# Editing a minibinder against a polyketide cyclase/dehydrase

Target sequence: MSVDAVTRLRLLAAGLHTTLYVEERLELPYDKVWAVASDLAGELPHLVPLLREFRVPSGDADRKRALAVGPLGCRSAFDVRLAPGWCLMQSRLVVGGMAAVPEGDGTRFAMLGAARPAALRPVQWAYGLGGRRGRAFIRKVALRAALRP

Starting binder sequence: SEEEEKEEKSLKFAGKILKKAIKLYKKVMKIKANLSPADKEELEEIREKLEELEEKVKEQKAENLRDFVLMVFYAAILEFIDEVMEIIDEIEKQ

In silico complex, binder last:
């Protein structure tokens, strides 16, 4: 039995004890939605606040070392796993993730964010309150996906 | 190392400040649910505490500009504090 990518992400969010997990049905074809989500270098700066650039090495490796660059030259390195319908990004301080599966003519899409150090669990809790920030992320994905040919 | 020590201090600071802000948020939400005239003075005391926390976060953010994720955490804390102060503003307009 295989567990679909969205269910895998939901289970991961539970294991990370994060409240920053949101899952929604998007009325858009899977290929358009995942084309946006998987284009990390081209799209993440449009989806993530304060992210100026996300440098991802070229190549076919399913595991890559990426560099996030923000304002004033601030930087963080991420270990990235990217597969059809699944993306997990980890630094020393945070885990970010996305998942998508086809659902009829549309897409079921999910995202998570989690702080790794225990000292930052209050940030995780506050950031996830009410689901607002997660839904804003998913809305940006949907808006950009709707513009794709 | 010195960089690891600075990062650990920044993480502990961020966590501590946000715990205080969350406690103040919970107090504001209790007042919102059952507002009385006496609560308006308490709301202003909470606002002053939030402003003190905000100043401390801005100082720490300015001292730790190298790490993108820490920058995002500090920005998120400032946004949360601003949101709580906006709730206070909304209550006081009623």
């Amino acid at each position: 039995m295989s567990v679909d990518a969205v269910t895998r992400l939901r289970l991961l969010a539970a294991g990370l004890h994060t409240t920053l997990y949101v899952e929604e049905r998007l009325e858009l074809p899977y290929d358009k939605v995942w084309a946006v989500a998987s284009d990390l270098a081209g799209e993440l700066p449009h989806l993530v606040p304060l992210l100026r650039e996300f440098r991802v090495p070229s190549g076919d490796a399913d595991r890559k070392r990426a560099l996030a660059v923000g304002p004033l030259g601030c930087r963080s390195a991420f270990d990235v796993r990217l597969a059809p319908g699944w993306c997990l990004m980890q630094s020393r301080l945070v885990v970010g993730g996305m998942a998508a599966v086809p659902e009829g003519d549309g897409t079921r899409f999910a995202m998570l964010g989690a702080a790794r150090p225990a000292a930052l669990r209050p940030v995780q809790w506050a950031y996830g309150l009410g689901g607002r920030r997660g839904r804003a992320f998913i809305r940006k994905v949907a808006l950009r996906a709707a513009l794709r040919p | 190392s010195e960089e690891e020590e600075k990062e650990e201090k920044s993480l502990k600071f961020a966590g501590k400040i946000l715990k205080k802000a969350i406690k103040l948020y919970k107090k504001v939400m209790k007042i919102k649910a059952n507002l009385s005239p006496a609560d308006k003075e308490e709301l202003e005391e909470i606002r002053e505490k939030l402003e003190e926390l905000e100043e401390k976060v801005k100082e720490q953010k300015a001292e730790n500009l190298r790490d993108f994720v820490l920058m995002v955490f500090y920005a998120a804390i400032l946004e949360f504090i601003d949101e709580v102060m906006e709730i206070i503003d909304e209550i006081e307009k009623q």

The site on the polyketide cyclase/dehydrase combines a largely nonpolar helical surface, from Ala119 to Tyr127, with strand residues Cys74 to Ser76 and nearby loops. The 94-residue binder meets it with helices 1 and 3 and the loop preceding helix 3.

All structures and binding effects here are computed, not measured. Each mutant is compared with the parent sequence, the best design so far.

## 1. Isoleucine 91 to valine

By the model's reckoning, this mutant binds as well as the parent sequence, which is kept. Neither side chain at this helix 3 position steadily touches the target.

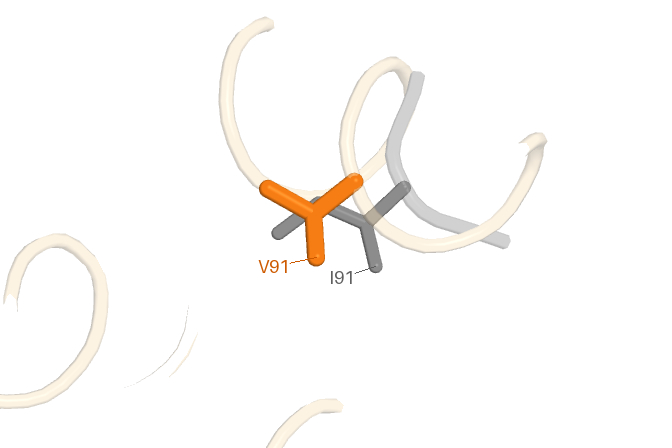
Isoleucine 91 to valine, old side chain gray and new orange; target residues, blue elsewhere, are too distant to appear. Only one of the repeated predictions is pictured each time, with dashes for its possible hydrogen bonds; a bond that most other predictions lack is treated as absent in the text.

## 2. Aspartate 67 to tyrosine, phenylalanine 73 to leucine

The prediction: a worse binder. Tyr67 loses the loop's side-chain hydrogen bond to target Ser76, while Leu73 keeps target Val123 but gives up Val94 and Leu120. Either edit could be responsible.

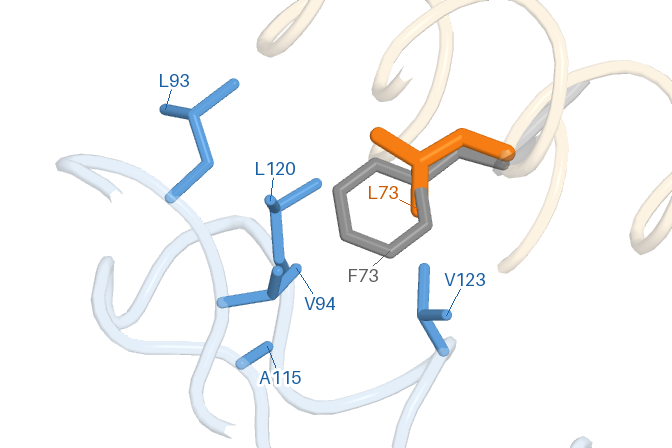
Phenylalanine 73 to leucine, with target Val94, Leu120 and Val123.

## 3. Phenylalanine 68 to histidine

Status of this edit: predicted affinity greatly diminished. Phe68, on helix 3, nestles among target Leu50, Leu51, Ala68, Gly70 and Cys74, and its backbone hydrogen-bonds to target Arg75 and Ser76. The mutant cannot be placed reliably, suggesting that a smaller, polar ring suits this nonpolar pocket poorly.

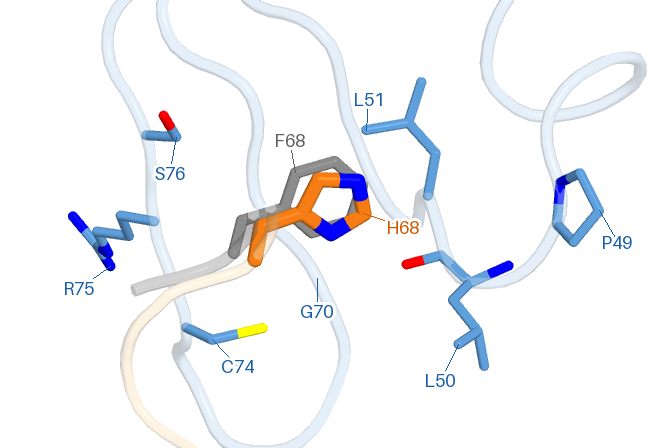
Phenylalanine 68 to histidine, with target Leu50, Leu51 and Cys74.

## 4. Leucine 18 to methionine

When this edit is applied, binding is expected to strengthen greatly, and the mutant becomes the parent sequence. Both side chains reach from helix 1 to target Pro122, Val123 and Ala126, and binder Phe73 adds target Ala115. These contacts hardly explain the gain; flexible methionine may relieve an awkward fit of leucine.

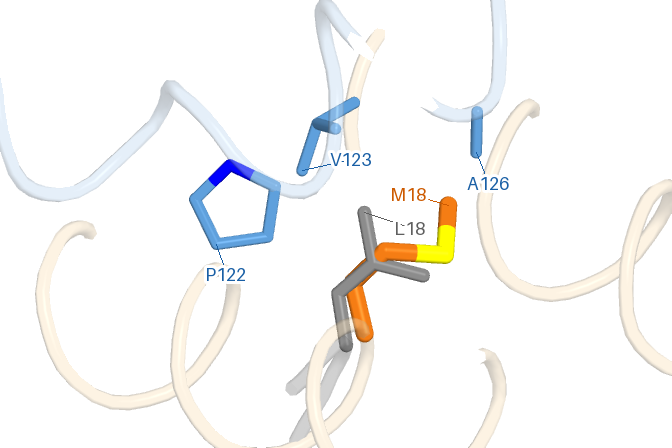
Leucine 18 to methionine, with target Pro122, Val123 and Ala126.

## 5. Glutamate 79 to aspartate, phenylalanine 80 to leucine

The model rates this mutant weaker than the parent sequence. Asp79 preserves a salt bridge to target Arg133, but binder Glu83 loses its own, and Leu80 only grazes target Ala126. Shorter side chains may leave this part of helix 3 less supported.

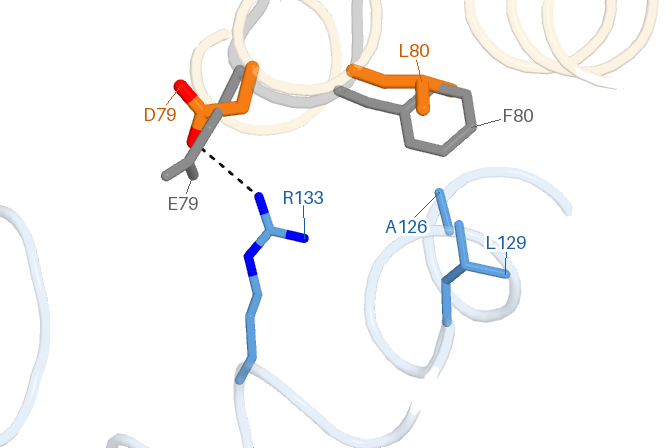
Glutamate 79 to aspartate and phenylalanine 80 to leucine, with target Ala126 and Arg133.

## 6. Leucine 11 to tyrosine, lysine 12 to methionine, methionine 18 to valine

The computed result: essentially no change in binding, so the parent sequence stays. Tyr11 and Met12 gain packing against target Ala119, whereas the shorter Val18 loses target Ala126. Gains and losses along helix 1 may cancel.

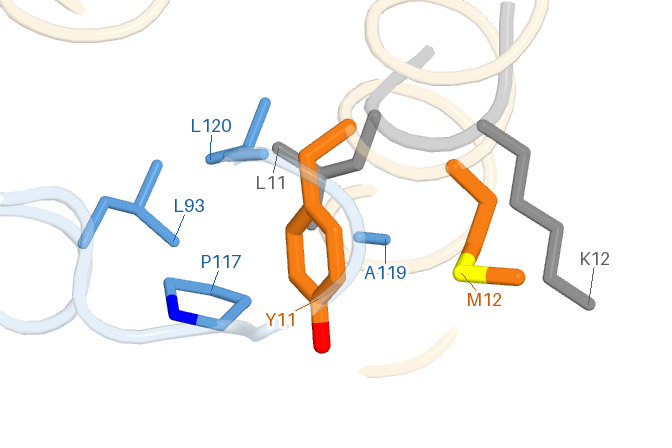
Leucine 11 to tyrosine and lysine 12 to methionine, with target Ala119 and Leu120.

## 7. Isoleucine 22 to tryptophan, phenylalanine 80 to tryptophan, glutamate 83 to glutamine

Status of this trio: modelled affinity sharply reduced. Trp22 keeps target Trp125 but loses Pro122, and Trp80 finds nothing beyond target Ala126. Neutral Gln83 forfeits salt bridges to target Arg132 and Arg133. Added bulk and lost charge are both plausible causes.

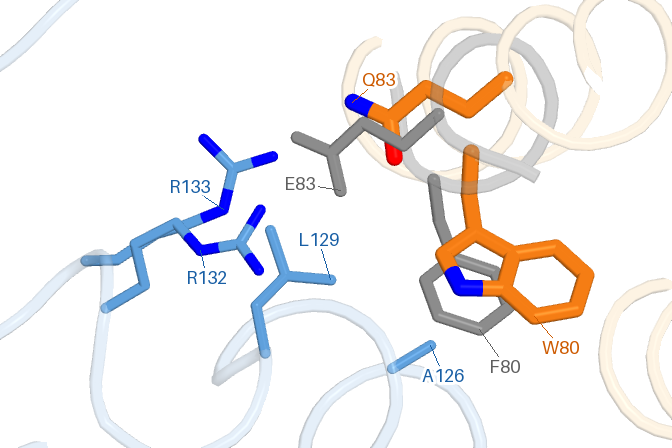
Phenylalanine 80 to tryptophan and glutamate 83 to glutamine, with target Ala126, Arg132 and Arg133.

## 8. Phenylalanine 68 to serine, alanine 76 to methionine, isoleucine 77 to serine

With these edits, binding is predicted to weaken greatly. Ser68 leaves most of the pocket empty, and binder residues 66, 67 and 69 lose hydrogen bonds to the target strand. Met76 gains target Val123 as Ser77 withdraws from it. Given mutant 3, losing Phe68 probably matters most.

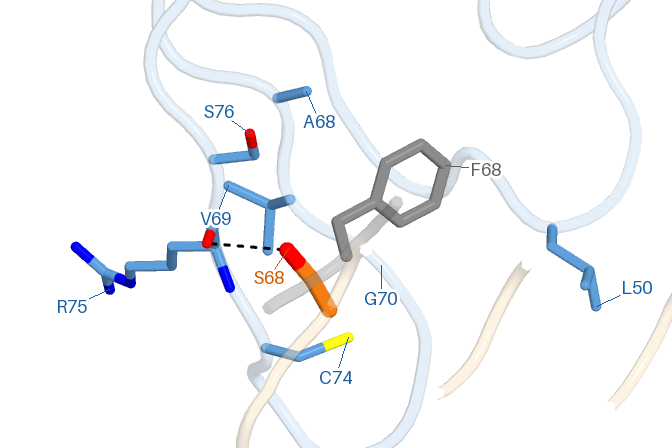
Phenylalanine 68 to serine, with target Cys74, Arg75 and Ser76.

## 9. Alanine 14 to isoleucine, valine 72 to phenylalanine, alanine 76 to valine

By the model's reckoning, this is a stronger binder, and all three edits carry forward. Ile14 rests against target Leu120, Phe72 against target Pro49 and Tyr127, and Val76 against target Val123 as well as Tyr127. Larger nonpolar groups appear to fill gaps, though no edit can be credited alone.

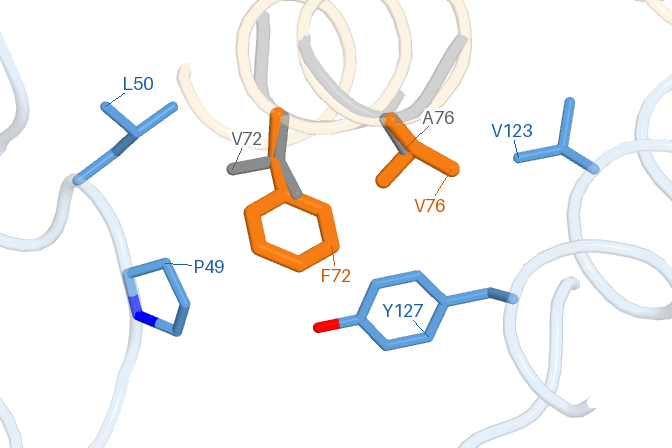
Valine 72 to phenylalanine and alanine 76 to valine, with target Pro49, Val123 and Tyr127.

## 10. Isoleucine 22 to serine, phenylalanine 68 to asparagine, valine 76 to tyrosine

The prediction: a far worse binder. Ser22 loses target Trp125, and polar Asn68 merely brushes target Cys74. The binder shifts, with Tyr76 reaching target Pro49 and Leu50, and hydrogen bonds to the target strand disappear. The new contacts apparently cannot make up for the vacated pocket.

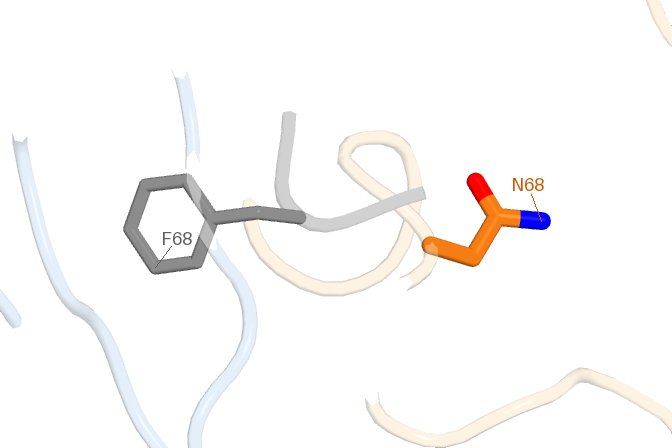
Phenylalanine 68 to asparagine, with the old binder overlaid on the new pose and no target residue within range.

## 11. Isoleucine 14 to methionine, glycine 15 to glutamate, aspartate 67 to glutamate

Status of these edits: predicted affinity retained, and none is adopted. Met14 still meets target Leu120, and Glu15 adds target Ala119. Glu67 keeps the hydrogen bond to target Ser76 but drops a salt bridge to Arg92. Similar chemistry at 14 and 67 may explain the tolerance.

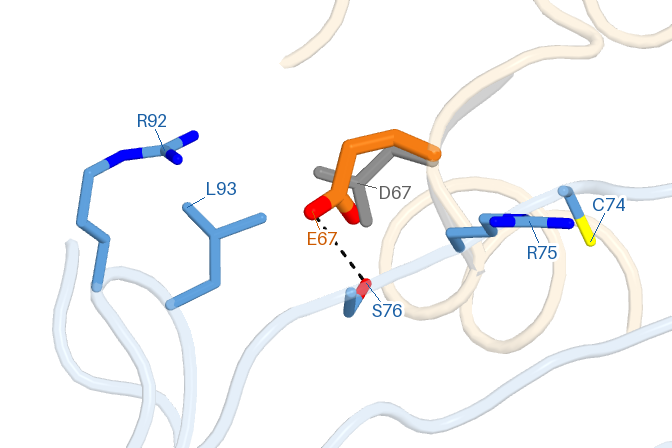
Aspartate 67 to glutamate, with target Ser76 and Arg92.

## 12. Phenylalanine 73 to alanine, glutamate 79 to valine

When both edits are applied, binding is expected to strengthen, making this the parent sequence. Ala73 surrenders most packing against target Val94, Leu120 and Val123, and Val79 loses the salt bridge to target Arg133. Binder Lys26 gains target Trp125, but the contacts do not readily explain the improvement.

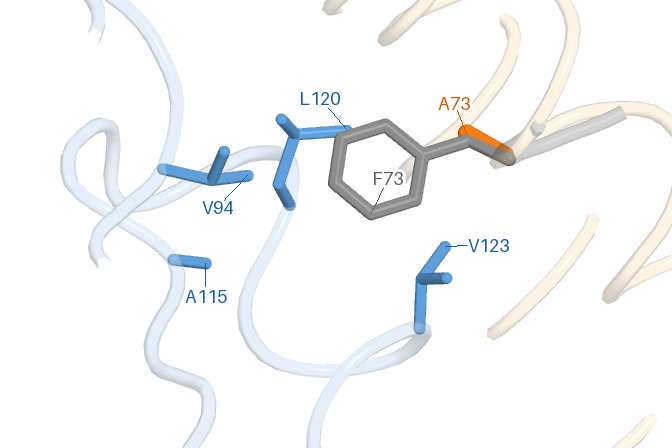
Phenylalanine 73 to alanine, with target Val94, Leu120 and Val123.

## 13. Methionine 18 to alanine, arginine 66 to serine

The model finds this mutant about as good as the parent sequence, which stays. Ala18 loses target Ala126 but keeps Pro122 and Val123, so methionine seems dispensable here. Ser66 retains the hydrogen bond to target Arg75, which involves only backbone atoms.

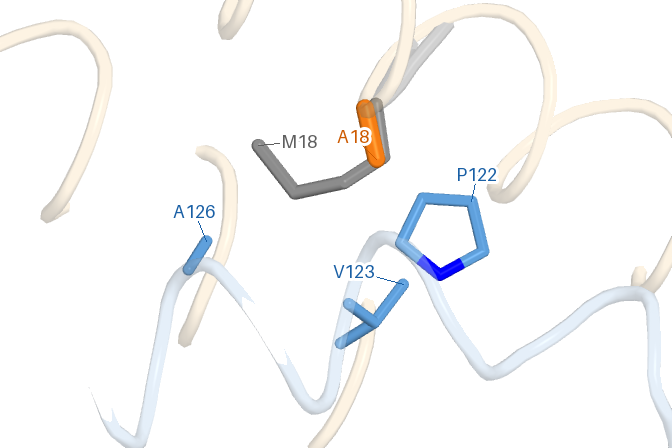
Methionine 18 to alanine, with target Pro122, Val123 and Ala126.

## 14. Glycine 15 to methionine

The computed result: no appreciable change in binding, and the edit is set aside. Met15 lies against target Ala119, which glycine scarcely reaches, while binder Leu11 trades target Leu93 for Ala119. As in mutant 11, extra contact here brings no evident benefit.

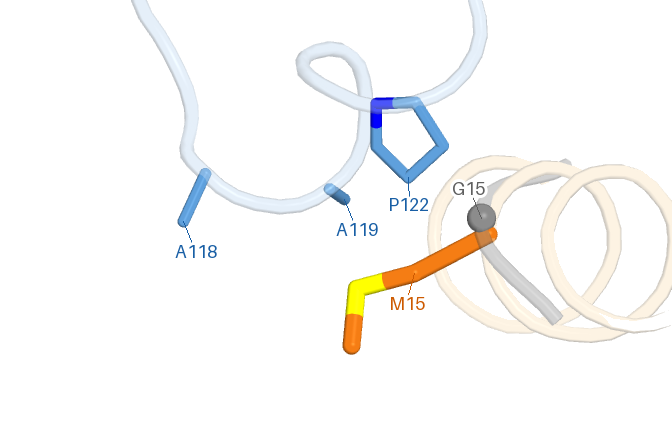
Glycine 15 to methionine, with target Ala118, Ala119 and Pro122.

## 15. Isoleucine 22 to tryptophan, arginine 66 to methionine, glutamate 83 to tyrosine

Status of this combination: predicted affinity greatly diminished. Met66 preserves the backbone bond, but Trp22 loses target Pro122, binder Tyr25 loses target Trp125, and Tyr83 abandons both arginine salt bridges. The parallel with mutant 7 implicates position 22, position 83 or both.

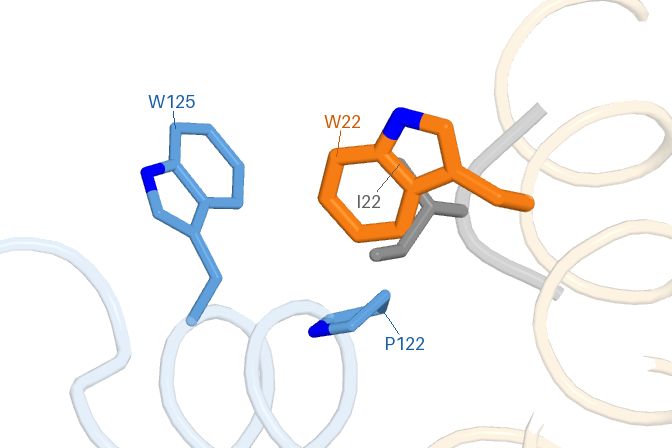
Isoleucine 22 to tryptophan, with target Pro122 and Trp125.

## 16. Aspartate 67 to histidine, phenylalanine 72 to glutamate

With this pair, binding is predicted to weaken. His67 still hydrogen-bonds to target Ser76, while Glu72 exchanges target Pro49 and Tyr127 for Leu50. Replacing a ring with a charge in nonpolar surroundings is the likelier cost.

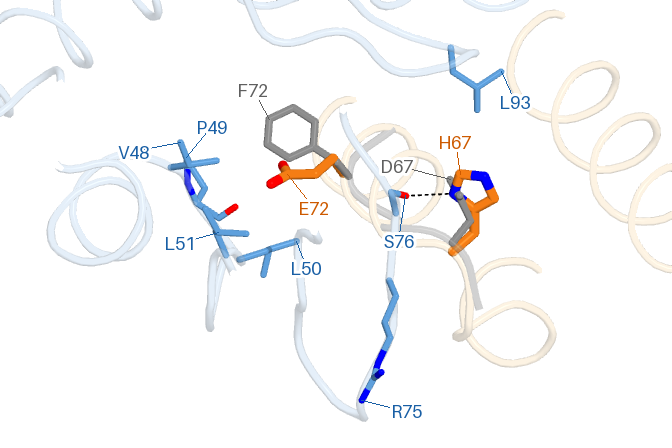
Aspartate 67 to histidine and phenylalanine 72 to glutamate, with target Pro49, Leu50 and Ser76.

## 17. Leucine 65 to proline, arginine 66 to proline, valine 76 to isoleucine

By the model's reckoning, this mutant binds more weakly than the parent sequence. Pro65 remains peripheral, Pro66 keeps the backbone bond to target Arg75, and Ile76 keeps target Val123 and Tyr127. Binder Met18, Lys26 and Val69 each lose a contact, perhaps because a stiffer loop or bulkier residue 76 unsettles the fit.

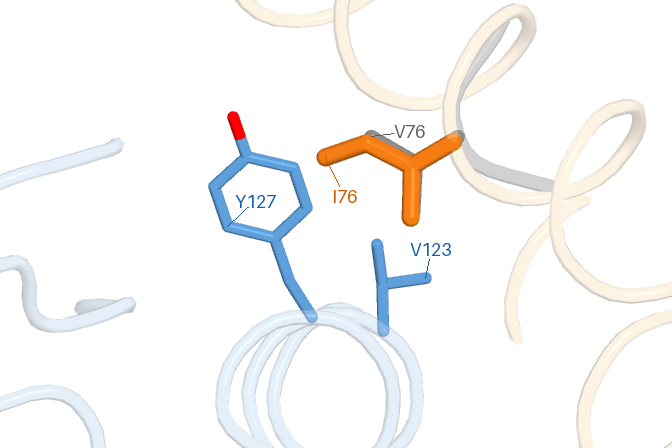
Valine 76 to isoleucine, with target Val123 and Tyr127.

## What this target wants from a binder

The best design is mutant 12, which carries Ile14, Met18, Phe72, Ala73, Val76 and Val79. It is predicted to bind far better than the start, with a confidently modelled interface.

Final sequence: SEEEEKEEKSLKFIGKIMKKAIKLYKKVMKIKANLSPADKEELEEIREKLEELEEKVKEQKAENLRDFVLMFAYAVILVFIDEVMEIIDEIEKQ

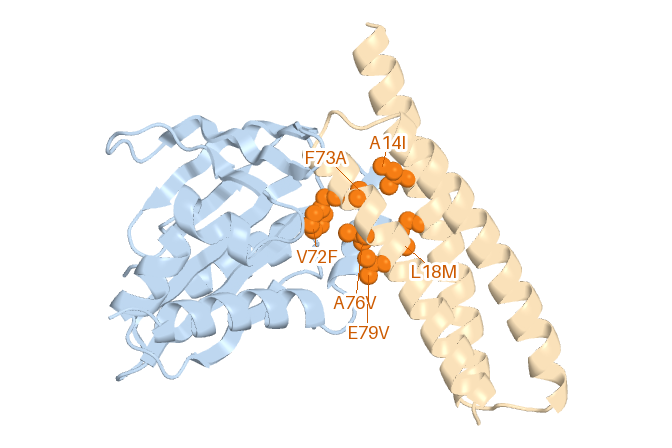
The final complex, target pale blue and binder pale orange, with side chains that differ from the start as orange spheres.

The predictions favor phenylalanine at binder position 68, filling the target's nonpolar pocket, with residues 66 to 69 hydrogen-bonded to target Arg75 and Ser76. They also favor nonpolar coverage of the target helix by Ile14, Phe72 and Val76 as a group. At 18, methionine outperforms leucine, although smaller residues are tolerated alongside other edits. Ala73 and Val79 are favored as a pair, despite making less contact.

On evidence from combined edits, the predictions favor keeping Ile22, Phe80 and an acidic residue 83 facing target Arg132 and Arg133. They disfavor smaller polar residues at 68 most clearly and, less certainly, tryptophan at 22, a negative charge at 72 and consecutive prolines in the loop.